The target was a DUF1499 domain-containing protein from Brevibacterium.

Target sequence: MSTKQNQRRFAAPAPAVYEAVTAAAQNAIQVMERDEQTLSLVWQTKKSLFSWGHIVGARVAPDGDGAVLDLVVSGLPDAPRALMDGKKNESMGQRVLDEVAAHLE

Starting minibinder sequence: SEEEAEAKAEDRALAEKLKGYSAAQLISLIGIFIELVKVVAAIGMPKKILNKYKRKLKTAKEQLKKVQ

In silico complex, binder last:
């Protein structure tokens, strides 16, 4: 199970949450796909000494006067096997959610 | 249709580019395309985008067979 899903509701309209997601992805190496009709974004994060890089997908859906962000984080398959763990994917997901929240403040 | 012609041109261009890749490079690229298919499908992006990565995956797998 190399993918982790996270979901979080924000008290901001879906377009604002999608802008915050786009801003969070600016620290990425590359935005790979975007679709403004589904408020979706896919990007690849940087590899570093402590991160092997991830594919992150996001979708934002309206929910009353707020919005729900669905986040999918997947590790790259060429990562060393000793570092294959859900904790790193979960940590990346939480960091993205925290960054989105910070942009909305 | 124009969309089908563009997809075929994209597939041919990728296949030509991949002729210079080693087996190791192709294995790595295939892994990336697999993860993109998973993520794109999981967040429900349009089928055109999903099908694009499925075609890229198929093209890369076909090239890997040729170099192994």
């Amino acid at each position: 199970m190399s993918t982790k899903q996270n979901q979080r509701r924000f008290a901001a309209p879906a377009p604002a949450v999608y802008e915050a997601v786009t801003a969070a992805a600016q620290n990425a190496i590359q935005v790979m796909e975007r679709d403004e009709q589904t408020l979706s974004l896919v990007w690849q994060t940087k590899k570093s000494l402590f991160s092997w890089g991830h594919i992150v997908g996001a979708r934002v859906a309206p929910d009353g006067d707020g919005a729900v962000l669905d986040l999918v984080v997947s590790g790259l398959p060429d990562a060393p096997r000793a570092l294959m763990d859900g904790k790193k994917n979960e940590s990346m997901g939480q960091r993205v959610l925290d960054e989105v929240a910070a942009h909305l403040e | 249709s124009e969309e089908e012609a563009e997809a075929k041109a994209e597939d041919r261009a990728l296949a030509e580019k991949l002729k210079g890749y080693s087996a190791a490079q192709l294995i790595s690229l295939i892994g990336i395309f697999i993860e993109l298919v998973k993520v794109v499908a999981a967040i429900g992006m349009p089928k055109k985008i999903l099908n694009k990565y499925k075609r890229k995956l198929k093209t890369a797998k076909e090239q890997l067979k040729k170099v192994q």

All structures described here, and all gains, losses and ties in binding, were computed rather than measured.

The first variant, E35S with P46F, was predicted to bind far less tightly than the starting design. Binder E35 had hydrogen-bonded to target S74, and binder P46 had rested against target D35 and T38. The variant could not be placed reliably on the target, so neither swap could be singled out.

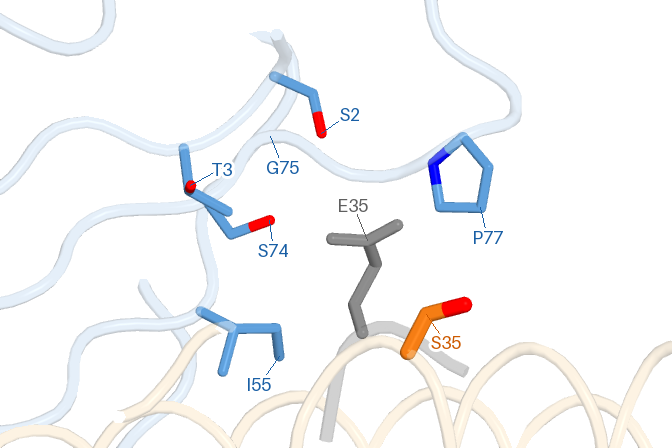
E35S laid onto the earlier pose near target I55, S74 and G75, with the old side chain gray, the new one orange and target residues blue. Here and below, any dashes link polar atoms that lie close in one sampled model; a bond that most other predictions lack is treated as absent in the text.

The computed outcome of M45L, I49D and Y53L was a greatly destabilized complex. All three original residues had touched target E33, and none of their replacements did. The binder shifted, bringing its L45 against target R59 and A61 and its D49 into a salt bridge with that arginine, while binder I43 lost its backbone hydrogen bond to it.

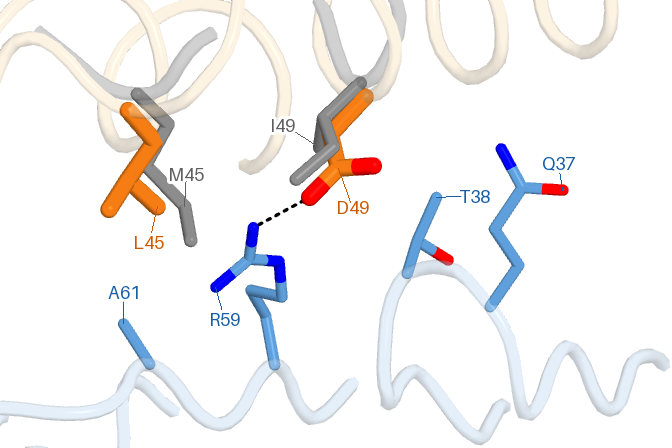
M45L and I49D near target T38, R59 and A61, with the old binder laid onto the new pose.

With L29T, I43L and Y53W applied, predicted binding was enhanced. Binder L43 kept the isoleucine's contacts with target G57, A58, R59 and V72, and position 29 stayed off the interface. Binder W53 still hydrogen-bonded to target E33 and now lay against target M32. An indole offers both a donor and a broad nonpolar face, which may explain the gain, although no swap was tested alone. This variant became the parent sequence.

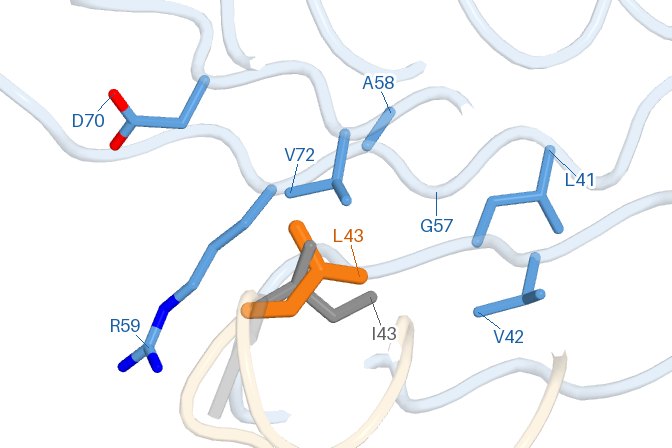
I43L beside target G57, A58, R59 and V72.

The G31M, A42L and L43E variant was expected to bind much less tightly than the parent sequence. Binder M31 reached target P77 and binder L42 added target D70, but binder E43 held none of the leucine's contacts. A carboxylate is costly to strip of water and probably did not suit the nonpolar patch at target G57, A58 and V72.

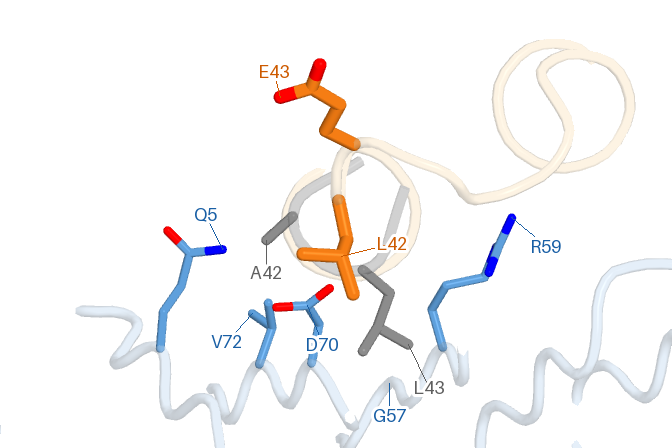
L43E and A42L near target G57, R59, D70 and V72, with the old binder laid onto the new pose.

Together, A5R, S22T and L36T stabilized the modelled complex. Binder positions 5 and 22 made no lasting contact. Binder L36 had packed against target M32 and I55, which the smaller threonine only grazed, while binder E35 gained packing against target I55 and S74. Less bulk may have let the helix settle, though the distant swaps could also have contributed. All three entered the parent sequence.

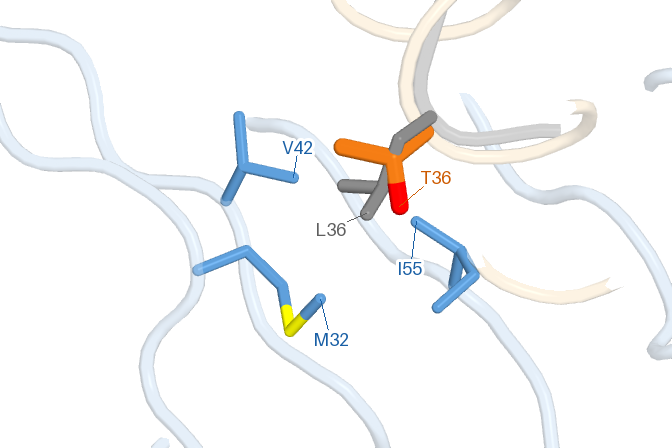
L36T beside target M32, V42 and I55.

With V39N, G44W and W53N in place, computed binding was roughly maintained. Binder N39 gave up packing against target V42 but hydrogen-bonded to target S74 and the G57 backbone, perhaps compensating for its polarity. Binder W44 kept the backbone bond to target R59, and binder N53 left target M32 but still bonded to target E33. As with any tie, the parent sequence was retained.

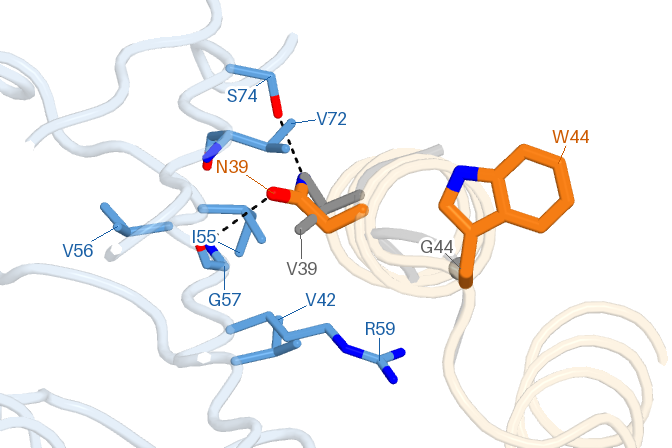
V39N and G44W near target V42, G57, R59 and S74.

The variant carrying T36R and I49L was predicted to bind far more weakly. Binder R36 leaned on target M32, which binder W53 no longer reached, and binder E35 lost its packing against target I55 and S74. Binder L49 kept target D35 but lost target E33. The long, charged arginine may have disturbed its neighbors.

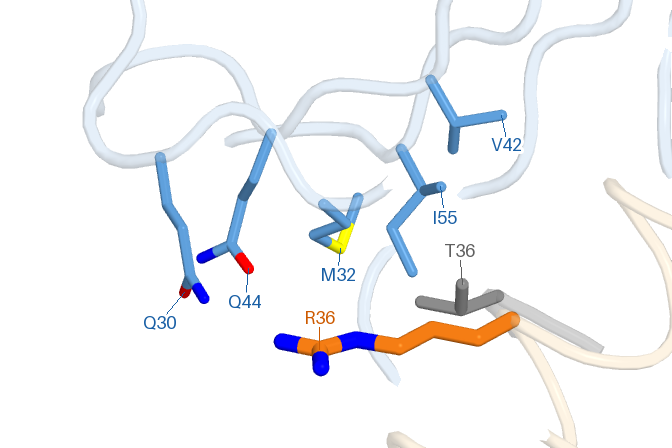
T36R beside target M32, V42, Q44 and I55.

The swaps E35I, L43I and K52R left the predicted stability of the complex about unchanged. Binder I35 traded the hydrogen bond to target S74 for nonpolar contacts with target M1, L76 and P77, and still touched target I55. Binder I43 remained on target G57 and V72, and binder R52 preserved the salt bridge to target E33.

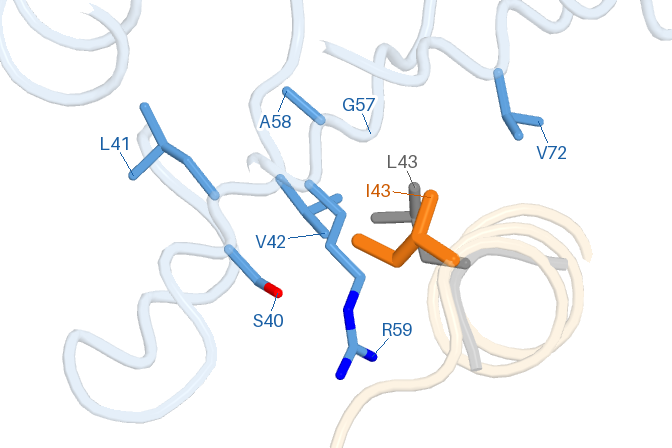
L43I beside target G57, A58, R59 and V72.

With V39W, M45F and K52R applied, modelled binding was sharply reduced. Both aromatic residues touched more of the target than their predecessors, and the salt bridge from binder position 52 survived. However, binder A42 and L43 came off target V72, and binder G44 lost its backbone bond to target R59. The larger rings probably propped the end of the helix away from the sheet.

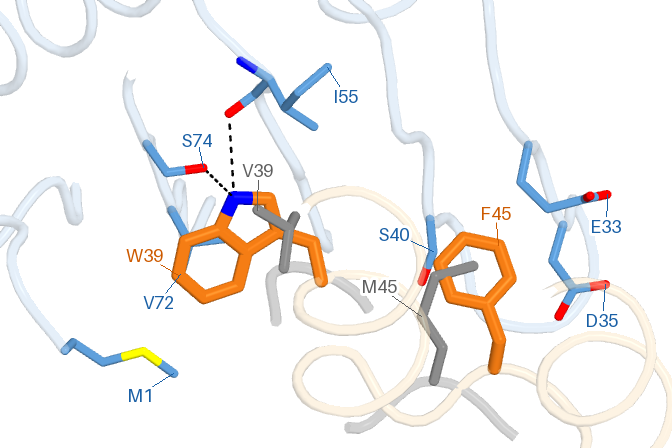
V39W and M45F near target E33, S40, I55, V72 and S74.

The I32V, K38L and K52N variant was expected to bind about as tightly as the parent sequence. Binder V32 settled against target Q44, and binder L38, like the lysine, only brushed target M1. Binder N52 lost the salt bridge to target E33, suggesting that this ion pair was either dispensable or offset by new packing elsewhere.

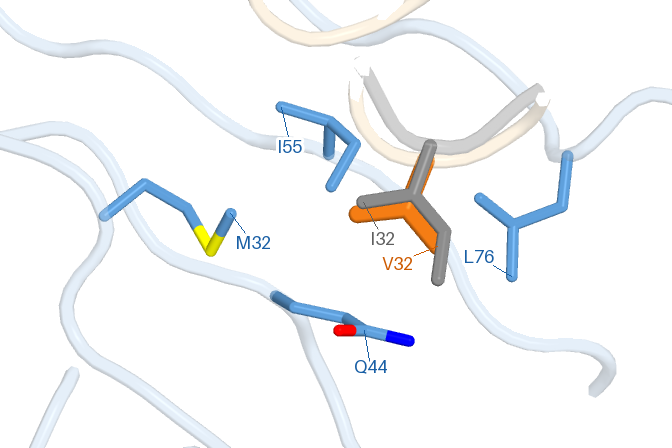
I32V beside target M32, Q44, I55 and L76.

The predicted outcome of E35A, V39I and L43E was a severely destabilized complex. No dependable pose emerged, so new contacts could not be assigned. Alanine could not make the glutamate's hydrogen bond to target S74, and a charge again replaced the leucine facing the nonpolar patch, either of which could have contributed.

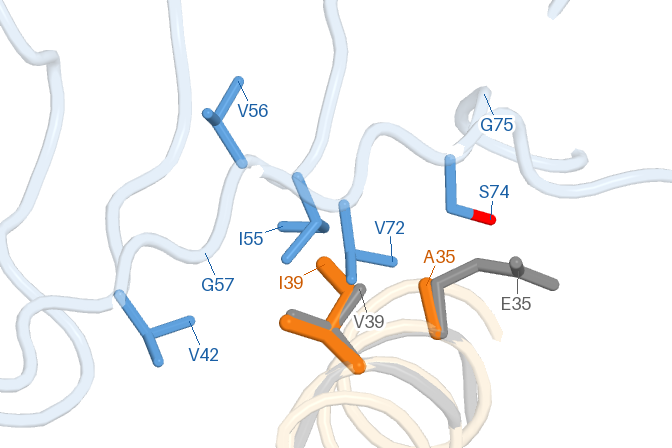
V39I and E35A laid onto the earlier pose near target V42, I55, V72 and S74.

With G31S and K38P introduced, computed binding was essentially maintained. Binder S31 skimmed target L76, and binder P38 packed against target M1 and T3, while contacts with target S40, V42 and R59 were lost elsewhere. Proline usually strains a helix, and the contacts did not clearly explain why it was tolerated.

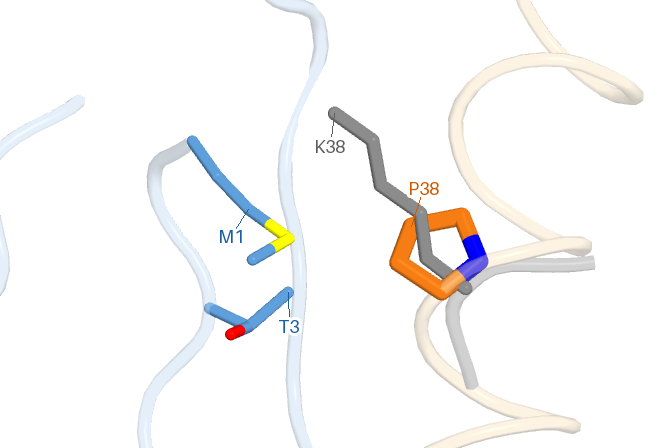
K38P beside target M1 and T3.

The E10Q, I32V and K48V variant was predicted to hold the target about as firmly as the parent sequence. Binder positions 10 and 48 stayed out of contact, and binder V32 lightly touched the same residues as the isoleucine. Binder E35 lost packing against target S74 at no evident cost.

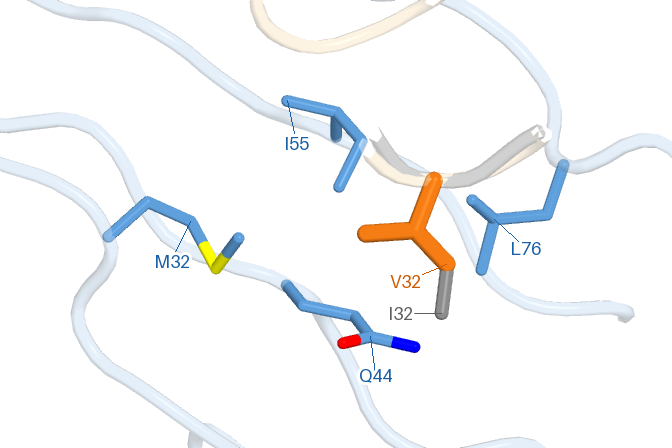
I32V near target M32, Q44, I55 and L76.

In combination, I32L, A42V and L43Q strongly destabilized the modelled complex. Binder L32 packed against target M32, Q44 and I55, and the new valine added target Q5. Binder Q43 hydrogen-bonded to the backbone of target A58 but lost target V72 and R59, and packing by binder E35 also lapsed. Since glutamine is neutral, polarity at position 43 may have been harmful even without a charge.

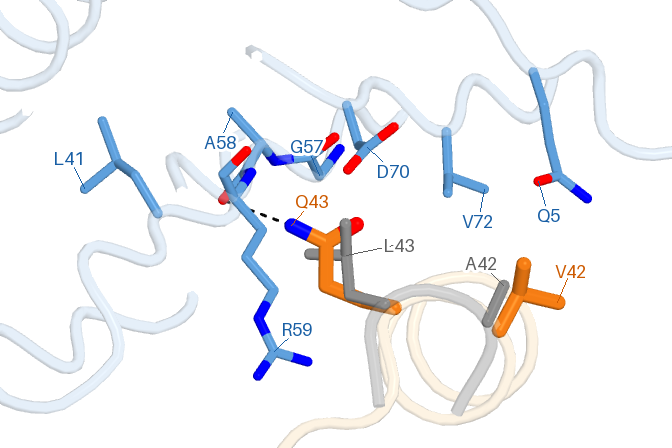
L43Q and A42V near target Q5, A58, R59 and V72.

With F33Y and K66R applied, predicted binding stayed about the same. Both swaps were conservative, and neither binder position engaged the target consistently before or after.

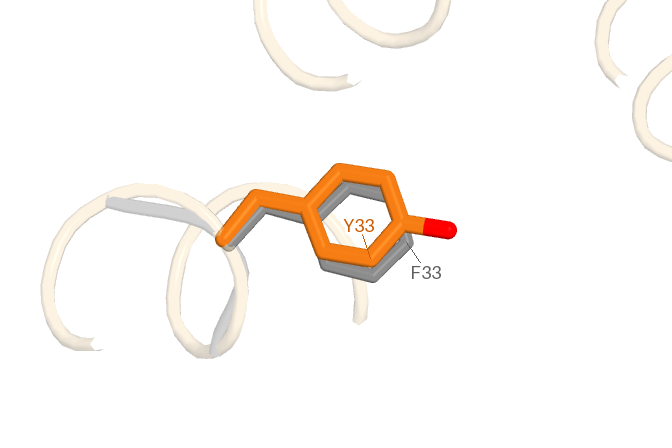
F33Y, with no target residue close enough to be drawn.

The E35L, V39I and I49S variant was expected to bind less tightly than the parent sequence. Binder L35 lost the hydrogen bond to target S74, and binder S49 exchanged its packing for a hydrogen bond to target E33. Binder I39 kept the valine's partners, but binder A42 and L43 left target V72. The same loss had accompanied V39W, suggesting limited room at position 39.

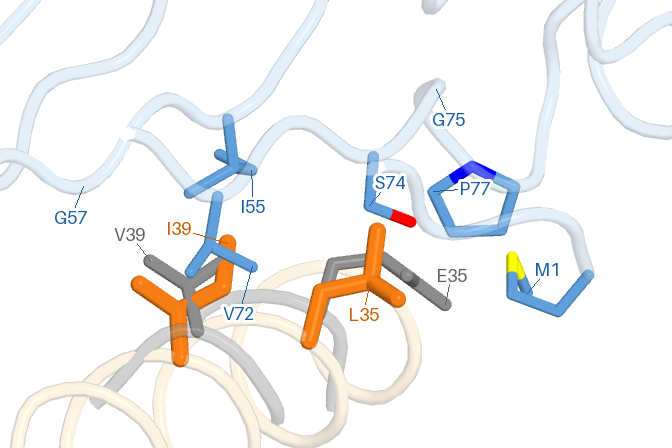
V39I and E35L near target M1, I55, V72 and S74.

The computed outcome of E35V, T36F and L43E was a less stable complex in a different pose. Binder F36 took over the patch at target G57, A58 and V72, and binder V35 moved to target Q5 and V72. Binder E43 formed a salt bridge with target R59 but lay near the like charge of target D70. The patch seemed to favor a nonpolar occupant.

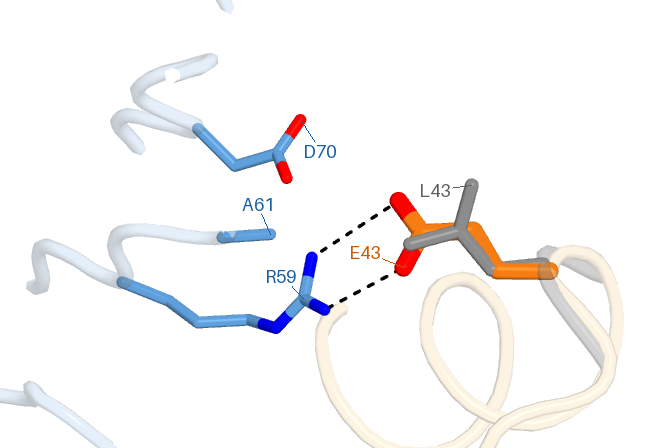
L43E near target R59, A61 and D70, with the old binder laid onto the new pose.

With S28T and I32V in place, modelled binding was about unchanged. Binder T28 lost a faint contact with target D78, while binder V32 met target Q44 and L76. Some packing by binder E35 moved from target S74 to L76, apparently an even exchange.

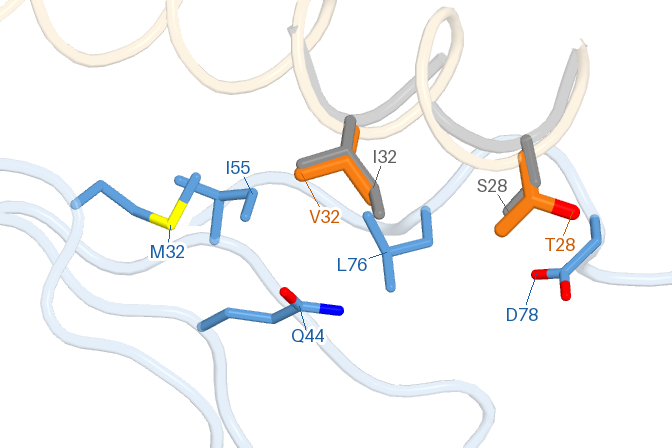
I32V and S28T near target Q44, L76 and D78.

The F33W and K38L variant was predicted to bind more tightly than the parent sequence, and it was kept. Binder W33 just reached target M32, and binder L38 packed against target M1, which the lysine had only grazed. Both side chains suit a methionine neighbor. K38L had earlier appeared in a tied variant, so the gain may have required the tryptophan or the pair.

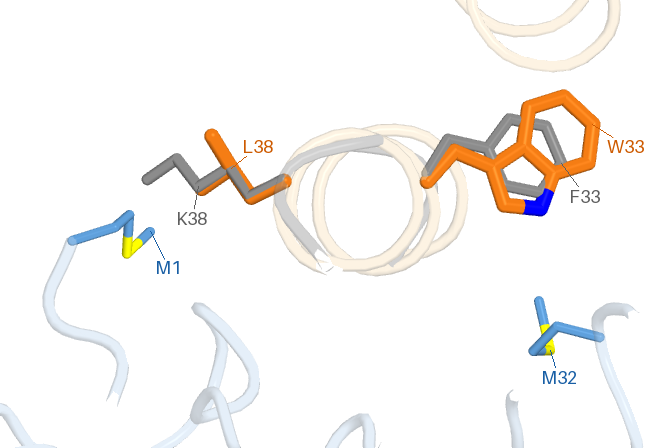
K38L and F33W beside target M1 and M32.

This variant was the best overall and was predicted to bind far better than the starting design. It carried A5R, S22T, L29T, F33W, L36T, K38L, I43L and Y53W.

Final sequence: SEEEREAKAEDRALAEKLKGYTAAQLISTIGIWIETVLVVAALGMPKKILNKWKRKLKTAKEQLKKVQ

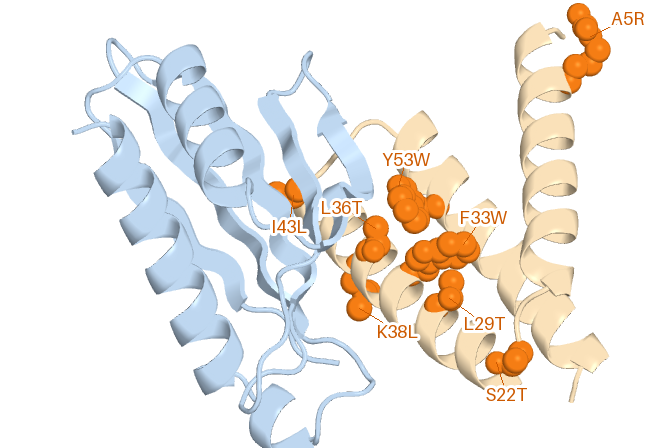
The whole final complex, with the target pale blue, the binder pale orange and side chains that differ from the start as orange spheres.

Overall, the predictions favored a binder that laid modest, mostly nonpolar side chains against the target's strands. Binder position 43 was best served by leucine or isoleucine over target G57 and V72, with the backbone at positions 43 and 44 bonding to target R59. Every variant with glutamate or glutamine at 43 fared worse. The neighboring binder residues were preferably small, as in T36, V39 and A42. Asparagine was tolerated at 39, but arginine or phenylalanine at 36, isoleucine or tryptophan at 39, and valine or leucine at 42 appeared only in losing variants. Because swaps came in groups, these preferences were inferences.

Around that center, the predictions favored binder E35 bonding to target S74, although isoleucine served in one variant. They also favored keeping binder M45, P46 and I49 against target E33, D35, T38 and S40, since every variant that replaced one of them lost ground. Binder position 53 appeared to need a hydrogen-bond donor for target E33, with tryptophan also covering target M32, whereas the salt bridge from binder K52 seemed optional. At the edges, the preferred design placed nonpolar W33 and L38 near the target's methionines. The features to avoid were polarity at binder position 43 and bulk that added contacts of its own while displacing those of its neighbors.